Mutations in a minibinder directed at an archaeal peptidase S26 domain

The target is a peptidase S26 domain-containing protein from Archaea, possibly represented here by a single domain.

Target sequence: MSLGFVLVEYMSTIPIRINGDSMWPTFRDGDIIECQTYVGQIVNIGDIIVFPRPNLSNSILVKRVISINNDQCIVEGDNPDPNASTDSHNFGPINISSIIAIRHTDNPV

Starting binder sequence: QMSEEERLWEQAEEAYEAGDEEAFERIAERLMELLGYEDAEVFLYRVTFGLFVKMGKPFDLYENQ

Predicted starting complex, target first:
């Protein structure tokens, strides 16, 4: 069984390299973080998610879930500088179905 | 004997390693139809994540902030 089949059907750990400062100081440019592949797990406020930027091809973002409403969530970067993060302030909510990787928080809200 | 699905996963890996984006996308579309997935962009990234895990390399985000 190929690894690609397992990851589509089964949750696994994927290392992801952070590019940029939107999650500073939680993650820094160049950090490698471990996420789980998204196969429909419950998303909690405070989780970190990886997803394609709405309406922009070839752009994958990492952001924190701030709120959840129905099948959508509002995401923000951790960086307190409002110019450091392109997030839901710019593109609105994202669909939970668009999540490709997730990292659960230790302190759910 | 390898099933059609197993052959498609191997072909996707070969296409990705060869840099043949068109072939990779065609194979991923066939896999999506076979497995009953609806969102091609998300499925394509999930397949790509599987290949990165197999290669033992971290996936680089293309974020500009």
């Amino acid at each position: 069984m190929s690894l690609g089949f397992v990851l589509v059907e089964y949750m696994s750990t994927i290392p992801i390299r952070i590019n940029g400062d939107s999650m500073w100081p939680t993650f820094r440019d160049g950090d490698i973080i471990e996420c789980q592949t998204y196969v429909g797990q419950i998303v909690n406020i405070g989780d970190i998610i990886v997803f394609p930027r709405p309406n922009l091809s070839n752009s994958i973002l990492v952001k924190r879930v701030i709120s959840i409403n129905n099948d959508q969530c509002i995401v923000e970067g951790d960086n307190p500088d409002p110019n450091a993060s392109t997030d839901s302030h710019n593109f609105g909510p994202i669909n939970i179905s668009s999540i490709i990787a997730i990292r659960h928080t230790d302190n759910p809200v | 004997q390898m099933s059609e699905e197993e052959r498609l996963w191997e072909q996707a890996e070969e296409a990705y390693e060869a840099g043949d984006e068109e072939a990779f996308e065609r194979i991923a579309e066939r896999l999506m139809e076979l497995l009953g997935y609806e969102d091609a962009e998300v499925f394509l990234y999930r397949v790509t994540f599987g290949l990165f895990v197999k290669m033992g390399k971290p996936f680089d985000l293309y974020e500009n902030q």

The site on the target includes an N-terminal helix (Leu3 to Glu9), a strand from Ser12 to Ile18 with the loop that follows it, and nonpolar residues such as Val50, Ile60 and Ile100. The binder has 65 residues, arranged as three helices and a C-terminal loop, and starts with no reliably predicted position on the target. All structures and outcomes are computed, and none is confirmed by experiment. Each mutant is made from, and compared with, the incumbent, meaning the best design so far. Mutations always refer to the binder.

(1) After Glu6Ala + Phe59Met + Glu63Leu, the predicted affinity for the target is lower. The mutant gives up acidic side chains in helix 1 and the C-terminal loop, along with an aromatic ring in that loop. Neither it nor the starting design is placed with confidence, so contacts cannot explain the decline.

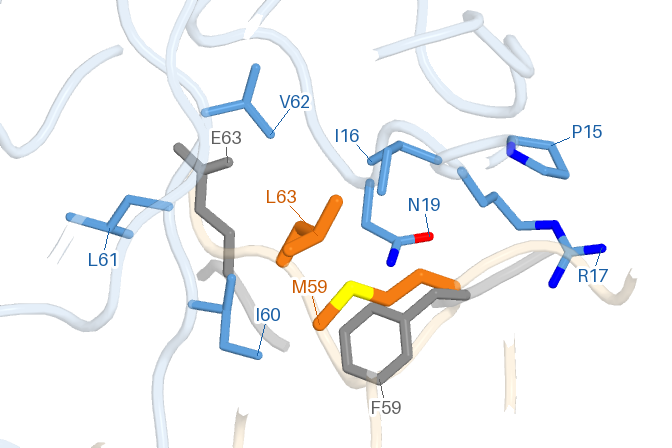
Glu63Leu and Phe59Met (old side chains gray, new ones orange), with target residues including Pro15, Ile16, Arg17 and Leu61 in blue. In every panel, a dashed line is a polar contact in that particular model; the description keeps to bonds found in a majority of the models.

(2) With Arg46Lys in place, the target is predicted to be engaged less well than by the incumbent. This helix 3 mutation keeps the positive charge but exchanges a guanidinium group for an amine. The binding geometry remains uncertain and offers no explanation, and the starting design stays the incumbent.

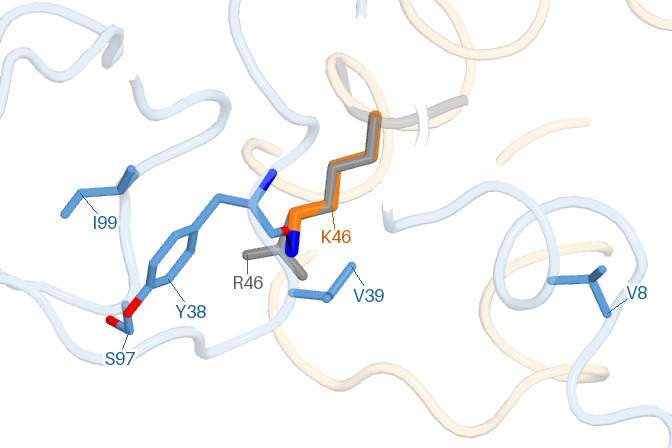
Arg46Lys, with target Val8, Tyr38, Ser97 and Ile99.

(3) With Pro58Ile, the computed affinity of the binder for the target rises. The complex now has a well-defined arrangement, in which Ile58 of the binder's loop lies against target Pro15, Ile16 and Arg17. Removing the proline ring plausibly frees the loop to extend alongside this strand, while the β-branched replacement suits an extended backbone. This mutant becomes the incumbent.

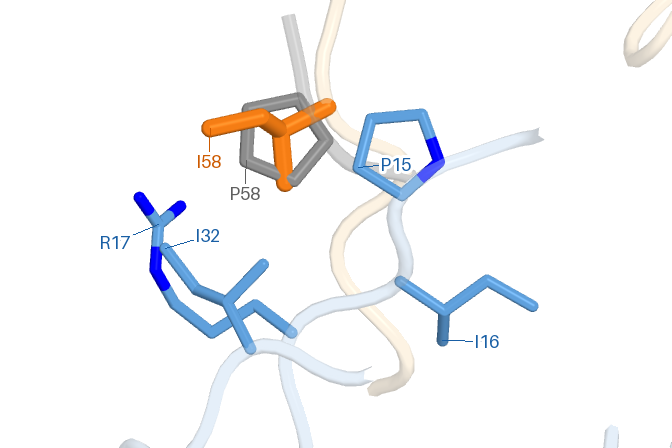
Pro58Ile, with target Pro15, Ile16, Arg17 and Ile32.

(4) The Asp60Ala + Gln65Lys mutant is expected to bind the target about as well as the incumbent. Binder Asp60 forms a salt bridge with target Arg17, which alanine only grazes. At the binder's C terminus, Lys65 keeps the backbone hydrogen bond to target Lys63 and trades contact with Ala84 for hydrogen bonds to the backbone of Asn83 and Thr86. Either the salt bridge is dispensable or the new bonds offset its loss. Neither mutation is kept.

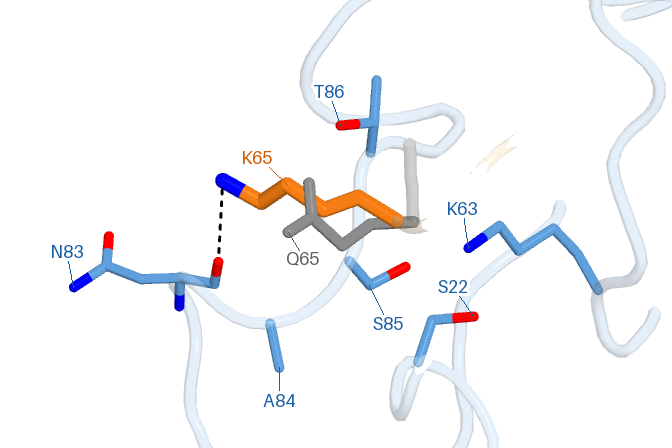
Gln65Lys, with target Lys63, Asn83, Ala84 and Thr86.

(5) The binder bearing Tyr45Ser + Asp60Ile is predicted to stick to the target far less well than the incumbent. Tyr45, on binder helix 3, rests against target Pro52, Ile60 and Ile100, whereas the mutant has no dependable placement. Because alanine at position 60 is tolerated in mutant 4, loss of the aromatic ring is a likelier cause than loss of the salt bridge, although isoleucine may carry its own cost.

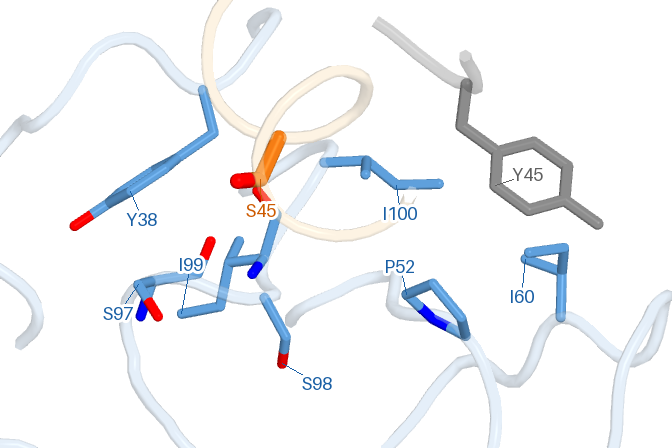
Tyr45Ser, superimposed on the earlier design's pose, with target Pro52, Ile60 and Ile100.

(6) Modeling suggests that, upon Glu41Lys + Leu61Phe, the binder loses much of its affinity and no longer docks in a defined way. In the incumbent, Glu41 of helix 3 touches target Pro52. Binder Leu61 sits among target Ile16, Val50, Ile60 and Val62, with its backbone hydrogen-bonded to target Arg17 and Asn19. A rigid phenyl ring may fit this recess poorly, but the charge reversal at position 41 could also contribute.

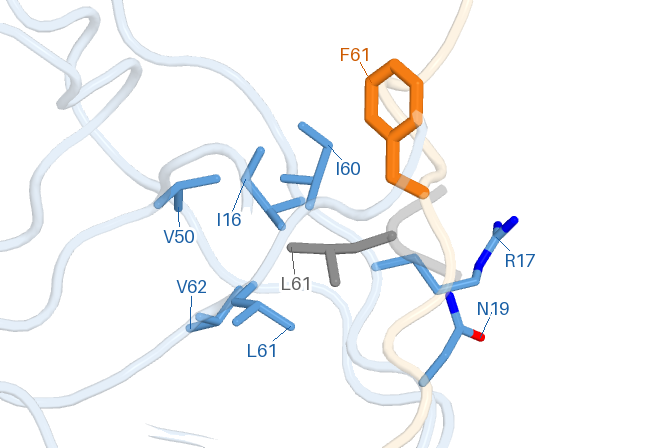
Leu61Phe, with target Ile16, Val50, Ile60 and Val62.

(7) After Arg46Met + Leu61Phe + Glu63Met, the modeled affinity is far lower, and the binder's position is unresolved. Methionine cannot reproduce the hydrogen bond from binder Arg46 to the backbone of target Ile99, and it also replaces binder Glu63, which lies against the target's own Leu61. The recurrence of Leu61Phe adds to the suspicion against it without isolating its effect.

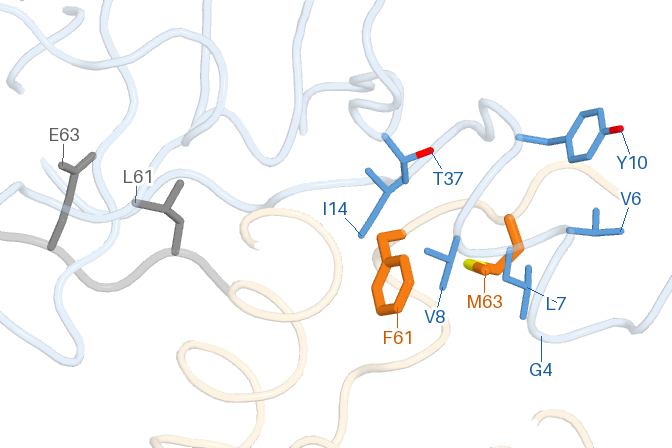
Leu61Phe and Glu63Met, superimposed on the earlier design's pose, with target Leu7, Val8, Tyr10 and Ile14.

(8) With Val42Tyr + Phe49Leu + Leu61Thr in place, predicted engagement of the target is far poorer than with the incumbent. On binder helix 3, Val42 meets target Ser98, and Phe49 covers target Ile14, Ile100 and Ala101. The mutant enlarges the first, shrinks the second and puts a small polar residue where binder Leu61 fills a nonpolar recess. Any of these could explain why no convincing complex emerges.

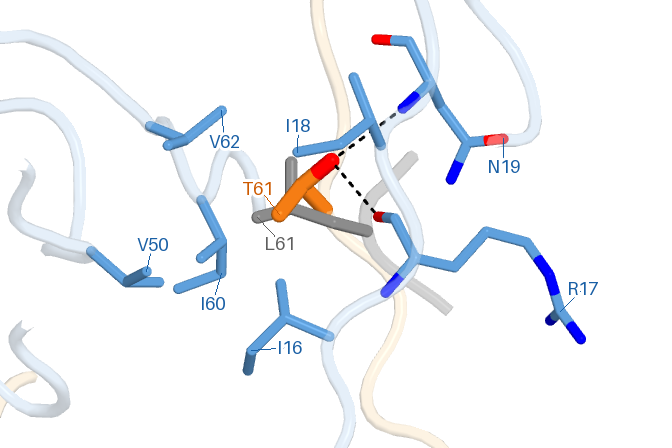
Leu61Thr, with target Ile16, Ile18, Val50, Ile60 and Val62.

(9) With Tyr45Glu, the computed affinity falls steeply, and the binder loses its defined position. As a single mutation, this ties the effect to position 45. A carboxylate is costly to remove from water and probably cannot stand in for a ring lying on target Pro52, Ile60 and Ile100. The serine of mutant 5 is consistent with the same need for a broad nonpolar surface.

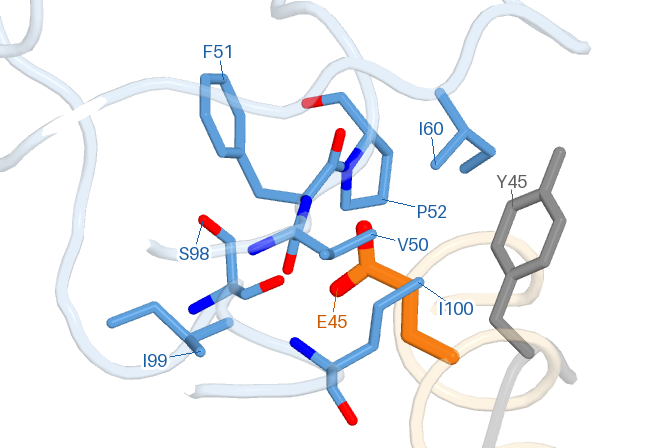
Tyr45Glu, superimposed on the earlier design's pose, with target Val50, Pro52, Ile60 and Ile100.

(10) The Leu35Tyr + Phe43Lys mutant is expected to bind the target less well, and its placement is uncertain. In the incumbent, Leu35 of helix 2 and Phe43 of helix 3 only brush target Phe5 and Val8, respectively. Such marginal contacts hardly account for the decline, and disturbed packing among the binder's own helices is one possibility.

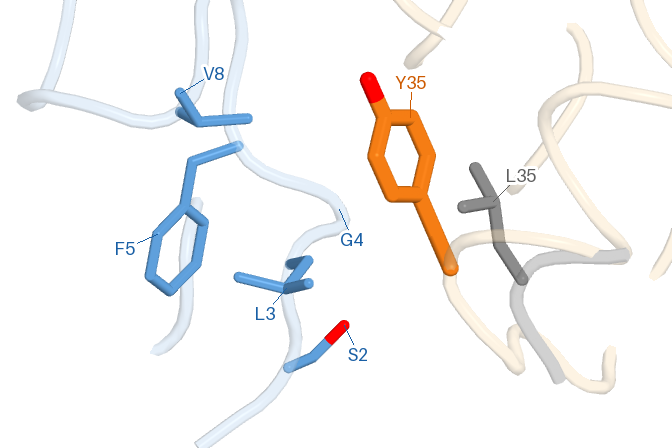
Leu35Tyr, with target Leu3, Gly4, Phe5 and Val8.

(11) The binder bearing Glu5Asn + Arg46Pro is predicted to hold the target far more weakly than the incumbent, with no clear bound arrangement. Before mutation, Glu5 of binder helix 1 lies against target Phe5, and binder Arg46 bonds to the backbone of target Ile99. Proline cannot donate that hydrogen bond and probably distorts helix 3 right beside Tyr45, although the two mutations are not separated.

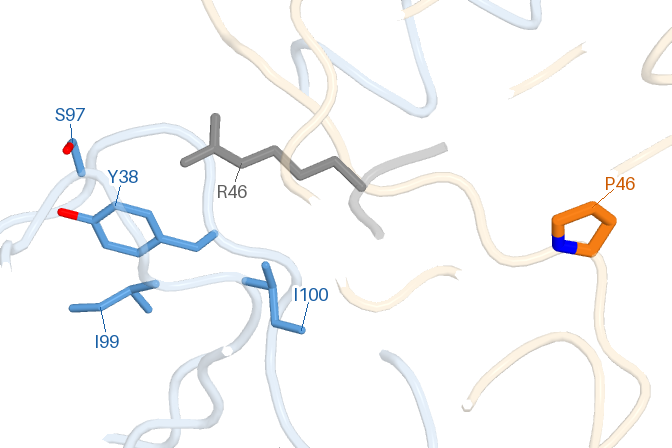
Arg46Pro, superimposed on the earlier design's pose, with target Tyr38, Ser97, Ile99 and Ile100.

(12) Modeling suggests that, upon Phe43Gln + Phe49Ser, the binder suffers a large loss of affinity and cannot be placed reliably. Both mutations turn aromatic residues of helix 3 polar. Binder Phe43 scarcely reaches target Val8, whereas binder Phe49 presses on target Ile14, Ile100 and Ala101, so uncovering that patch is the more plausible cause. The Pro58Ile design remains the incumbent.

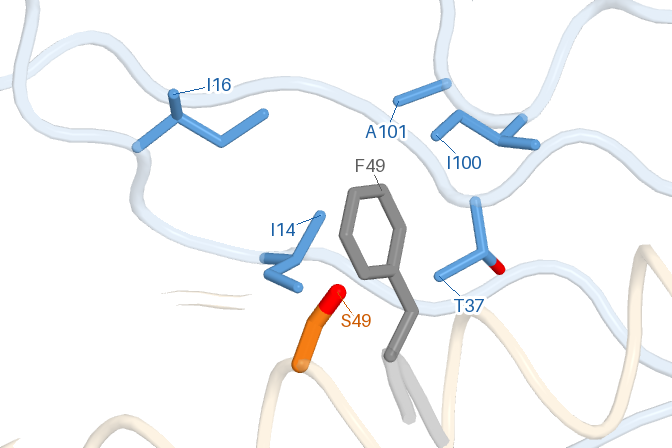
Phe49Ser, superimposed on the earlier design's pose, with target Ile14, Ile16, Ile100 and Ala101.

(13) After Ile58Thr + Tyr62Phe, the predicted affinity is about the same. Binder Thr58 retains the contacts with target Pro15, Ile16 and Arg17 and also reaches Ile32. Binder Tyr62 rests on target Asn19, while phenylalanine only skims that residue and target Asn58 to Ile60. Threonine shares the β-branching of isoleucine, suggesting that shape matters more than hydrophobicity at position 58. The mutations are not retained.

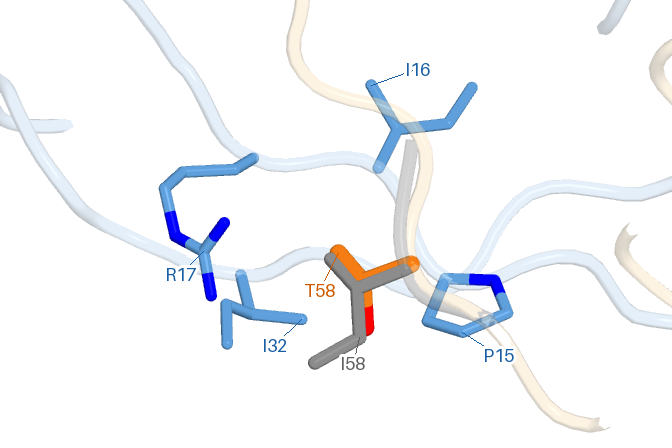
Ile58Thr, with target Pro15, Ile16, Arg17 and Ile32.

(14) With Phe59Tyr + Asp60Glu in place, the target is predicted to be engaged better than by the incumbent. Like the phenylalanine it replaces, binder Tyr59 pairs its backbone with target Pro15 and Arg17 and touches Ile16. The longer Glu60 keeps the salt bridge to target Arg17 and adds a hydrogen bond to target Asn19. Elsewhere, binder Arg46, Phe49 and Glu63 gain contact with target Ile100, Val50 and Gly20, respectively, while binder Gln65 loses its bond to target Lys63. The extra reach of glutamate may help, but neither mutation is tested alone. Both are carried forward.

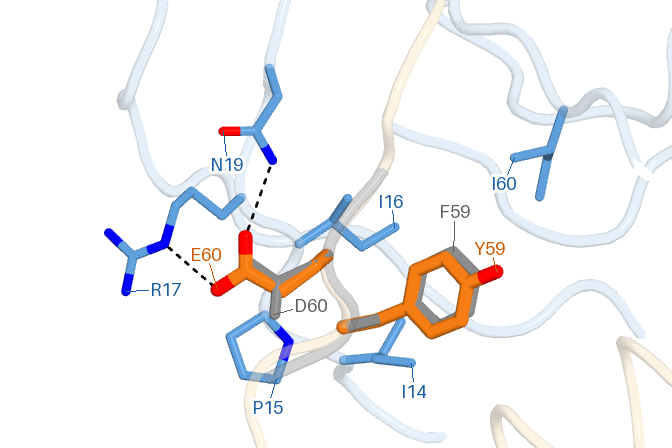
Phe59Tyr and Asp60Glu, with target Pro15, Ile16, Arg17 and Asn19.

(15) With Arg46Lys + Gly50Ala + Tyr62Lys, the computed affinity rises. Binder Lys46 bonds to the target backbone at Tyr38 and Ile99, where arginine uses Ser97 and Ile99, and leans on target Val8 instead of Ile100. Binder Gly50 just reaches target Leu7; alanine makes no consistent contact but may stabilize helix 3. Binder Lys62 exchanges the tyrosine's packing on target Asn19 for a backbone hydrogen bond, as binder Glu60 and Leu61 lose their bonds to that residue. Binder Trp9 and Tyr37 also meet target Val8, and binder Tyr45 bonds to the backbone of target Ser59. Since Arg46Lys alone is unfavorable in mutant 2, either its effect depends on context or its companions outweigh it. All three mutations pass into the new incumbent.

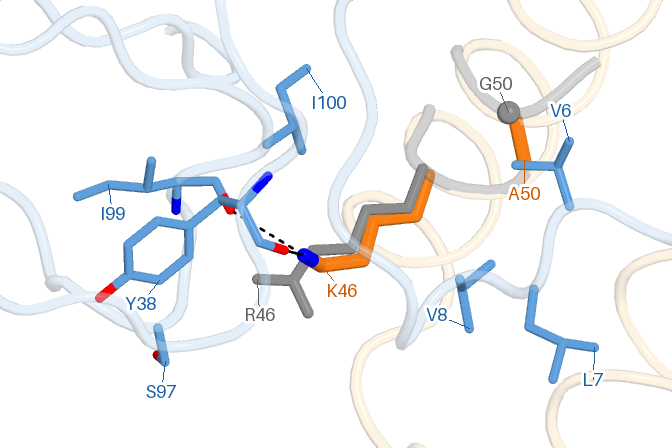
Arg46Lys and Gly50Ala, with target Leu7, Val8, Tyr38 and Ile99.

(16) The Trp9Val + Lys54Ala mutant is expected to bind the target better. Trp9 of binder helix 1 lies on target Leu7 and Val8, whereas valine lightly touches target Leu3 and Leu7. In helix 3, the change from Lys54 to alanine moves the contact from target Leu3 to Leu7. Binder Glu6 now meets target Leu3, and binder Leu35 meets target Gly4 and Val8, although binder Phe43, Tyr45 and Gln65 give up interactions with target Val8, Ser59 and Ser22, respectively. The smaller side chains may together let the target's N-terminal helix settle more snugly. This mutant becomes the incumbent.

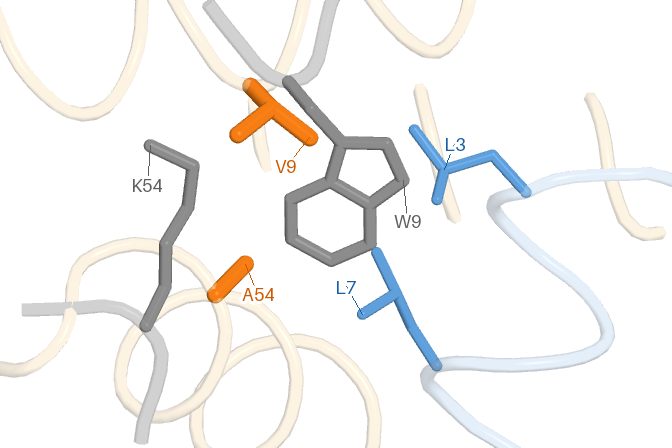
Trp9Val and Lys54Ala, with the earlier binder superimposed on the mutant's pose and target Leu3 and Leu7 drawn.

(17) The binder bearing Val42Tyr + Val53Gly + Glu60Gln is predicted to stick to the target far less well than the incumbent, and has no settled position. Glycine removes the helix 3 side chain that covers target Ser12 and Ile14, tyrosine may crowd target Ser98, and glutamine cannot form the salt bridge with target Arg17. Mutant 4 tolerates losing that bridge, which points tentatively to the valine replacements.

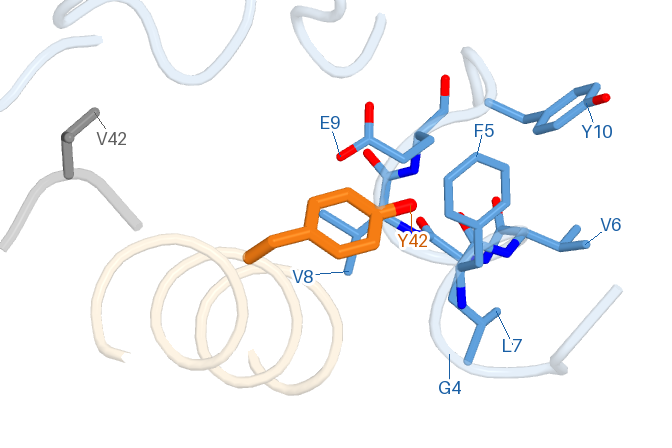
Val42Tyr, superimposed on the earlier design's pose, with target residues Gly4 to Tyr10.

(18) Modeling suggests that, upon Val53Pro + Ile58Phe, the binder loses a great deal of affinity, along with its defined placement. Proline may deform helix 3 where it meets target Ser12 and Ile14. Phenylalanine is bulkier than isoleucine or threonine and lacks their β-branch, so it may sit badly against target Pro15, Ile16, Arg17 and Ile32. Either mutation could be responsible.

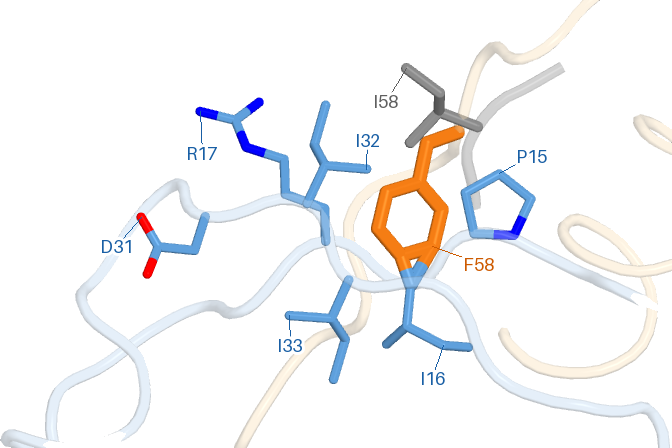
Ile58Phe, with target Pro15, Ile16, Arg17 and Ile32.

(19) After Glu6Leu + Leu35Met + Lys46Ile, the predicted affinity is far lower, and no trustworthy complex is obtained. In the incumbent, Glu6 touches target Leu3, and Leu35 touches target Gly4 and Val8. Isoleucine cannot supply the hydrogen bonds from binder Lys46 to the backbone of target Tyr38 and Ile99. This echoes methionine and proline at that position, although each is accompanied by other mutations.

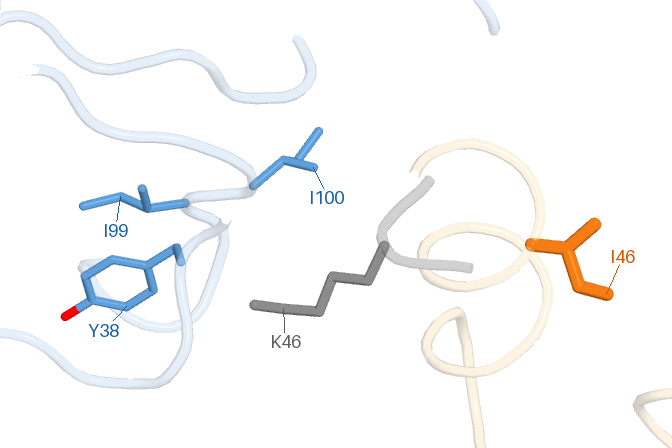
Lys46Ile, superimposed on the earlier design's pose, with target Tyr38, Ile99 and Ile100.

The best design overall is mutant 16, which carries Trp9Val + Arg46Lys + Gly50Ala + Lys54Ala + Pro58Ile + Phe59Tyr + Asp60Glu + Tyr62Lys. It is predicted to bind far better than the starting design, through a confidently modeled interface.

Final sequence: QMSEEERLVEQAEEAYEAGDEEAFERIAERLMELLGYEDAEVFLYKVTFALFVAMGKIYELKENQ

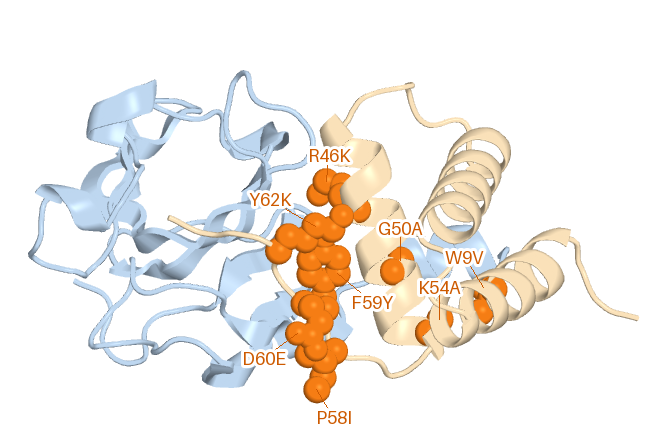
The whole final complex, with the target pale blue, the binder pale orange and side chains that differ from the start as orange spheres.

The predictions favor a binder whose helix 3 covers the target's nonpolar surface with aromatic rings: Tyr45 on target Pro52, Ile60 and Ile100, and Phe49 on the adjoining patch around target Ile14, Ile16 and Val50. Compact valines at binder positions 42 and 53 flank these rings. Position 46 appears to need a long hydrogen-bond donor, lysine or arginine according to context, to reach the target backbone at Ile99.

The favored C-terminal loop pairs its backbone with target Pro15 and Arg17 through binder Tyr59 and Leu61. It has a β-branched residue at 58 and leucine at 61, the latter seated among target Ile16, Ile18, Ile60 and Val62. Glutamate at 60 complements target Arg17 but does not seem essential. Facing the target's N-terminal helix, small nonpolar residues at binder positions 9, 50 and 54 are favored, on the evidence of combined mutations.

The predictions argue most directly against glutamate at 45 and proline at 58. Less directly, they disfavor proline or a newly introduced glycine in helix 3, loss of the ring at 49, tyrosine at 42, a nonpolar residue at 46, phenylalanine at 58, and phenylalanine or threonine at 61.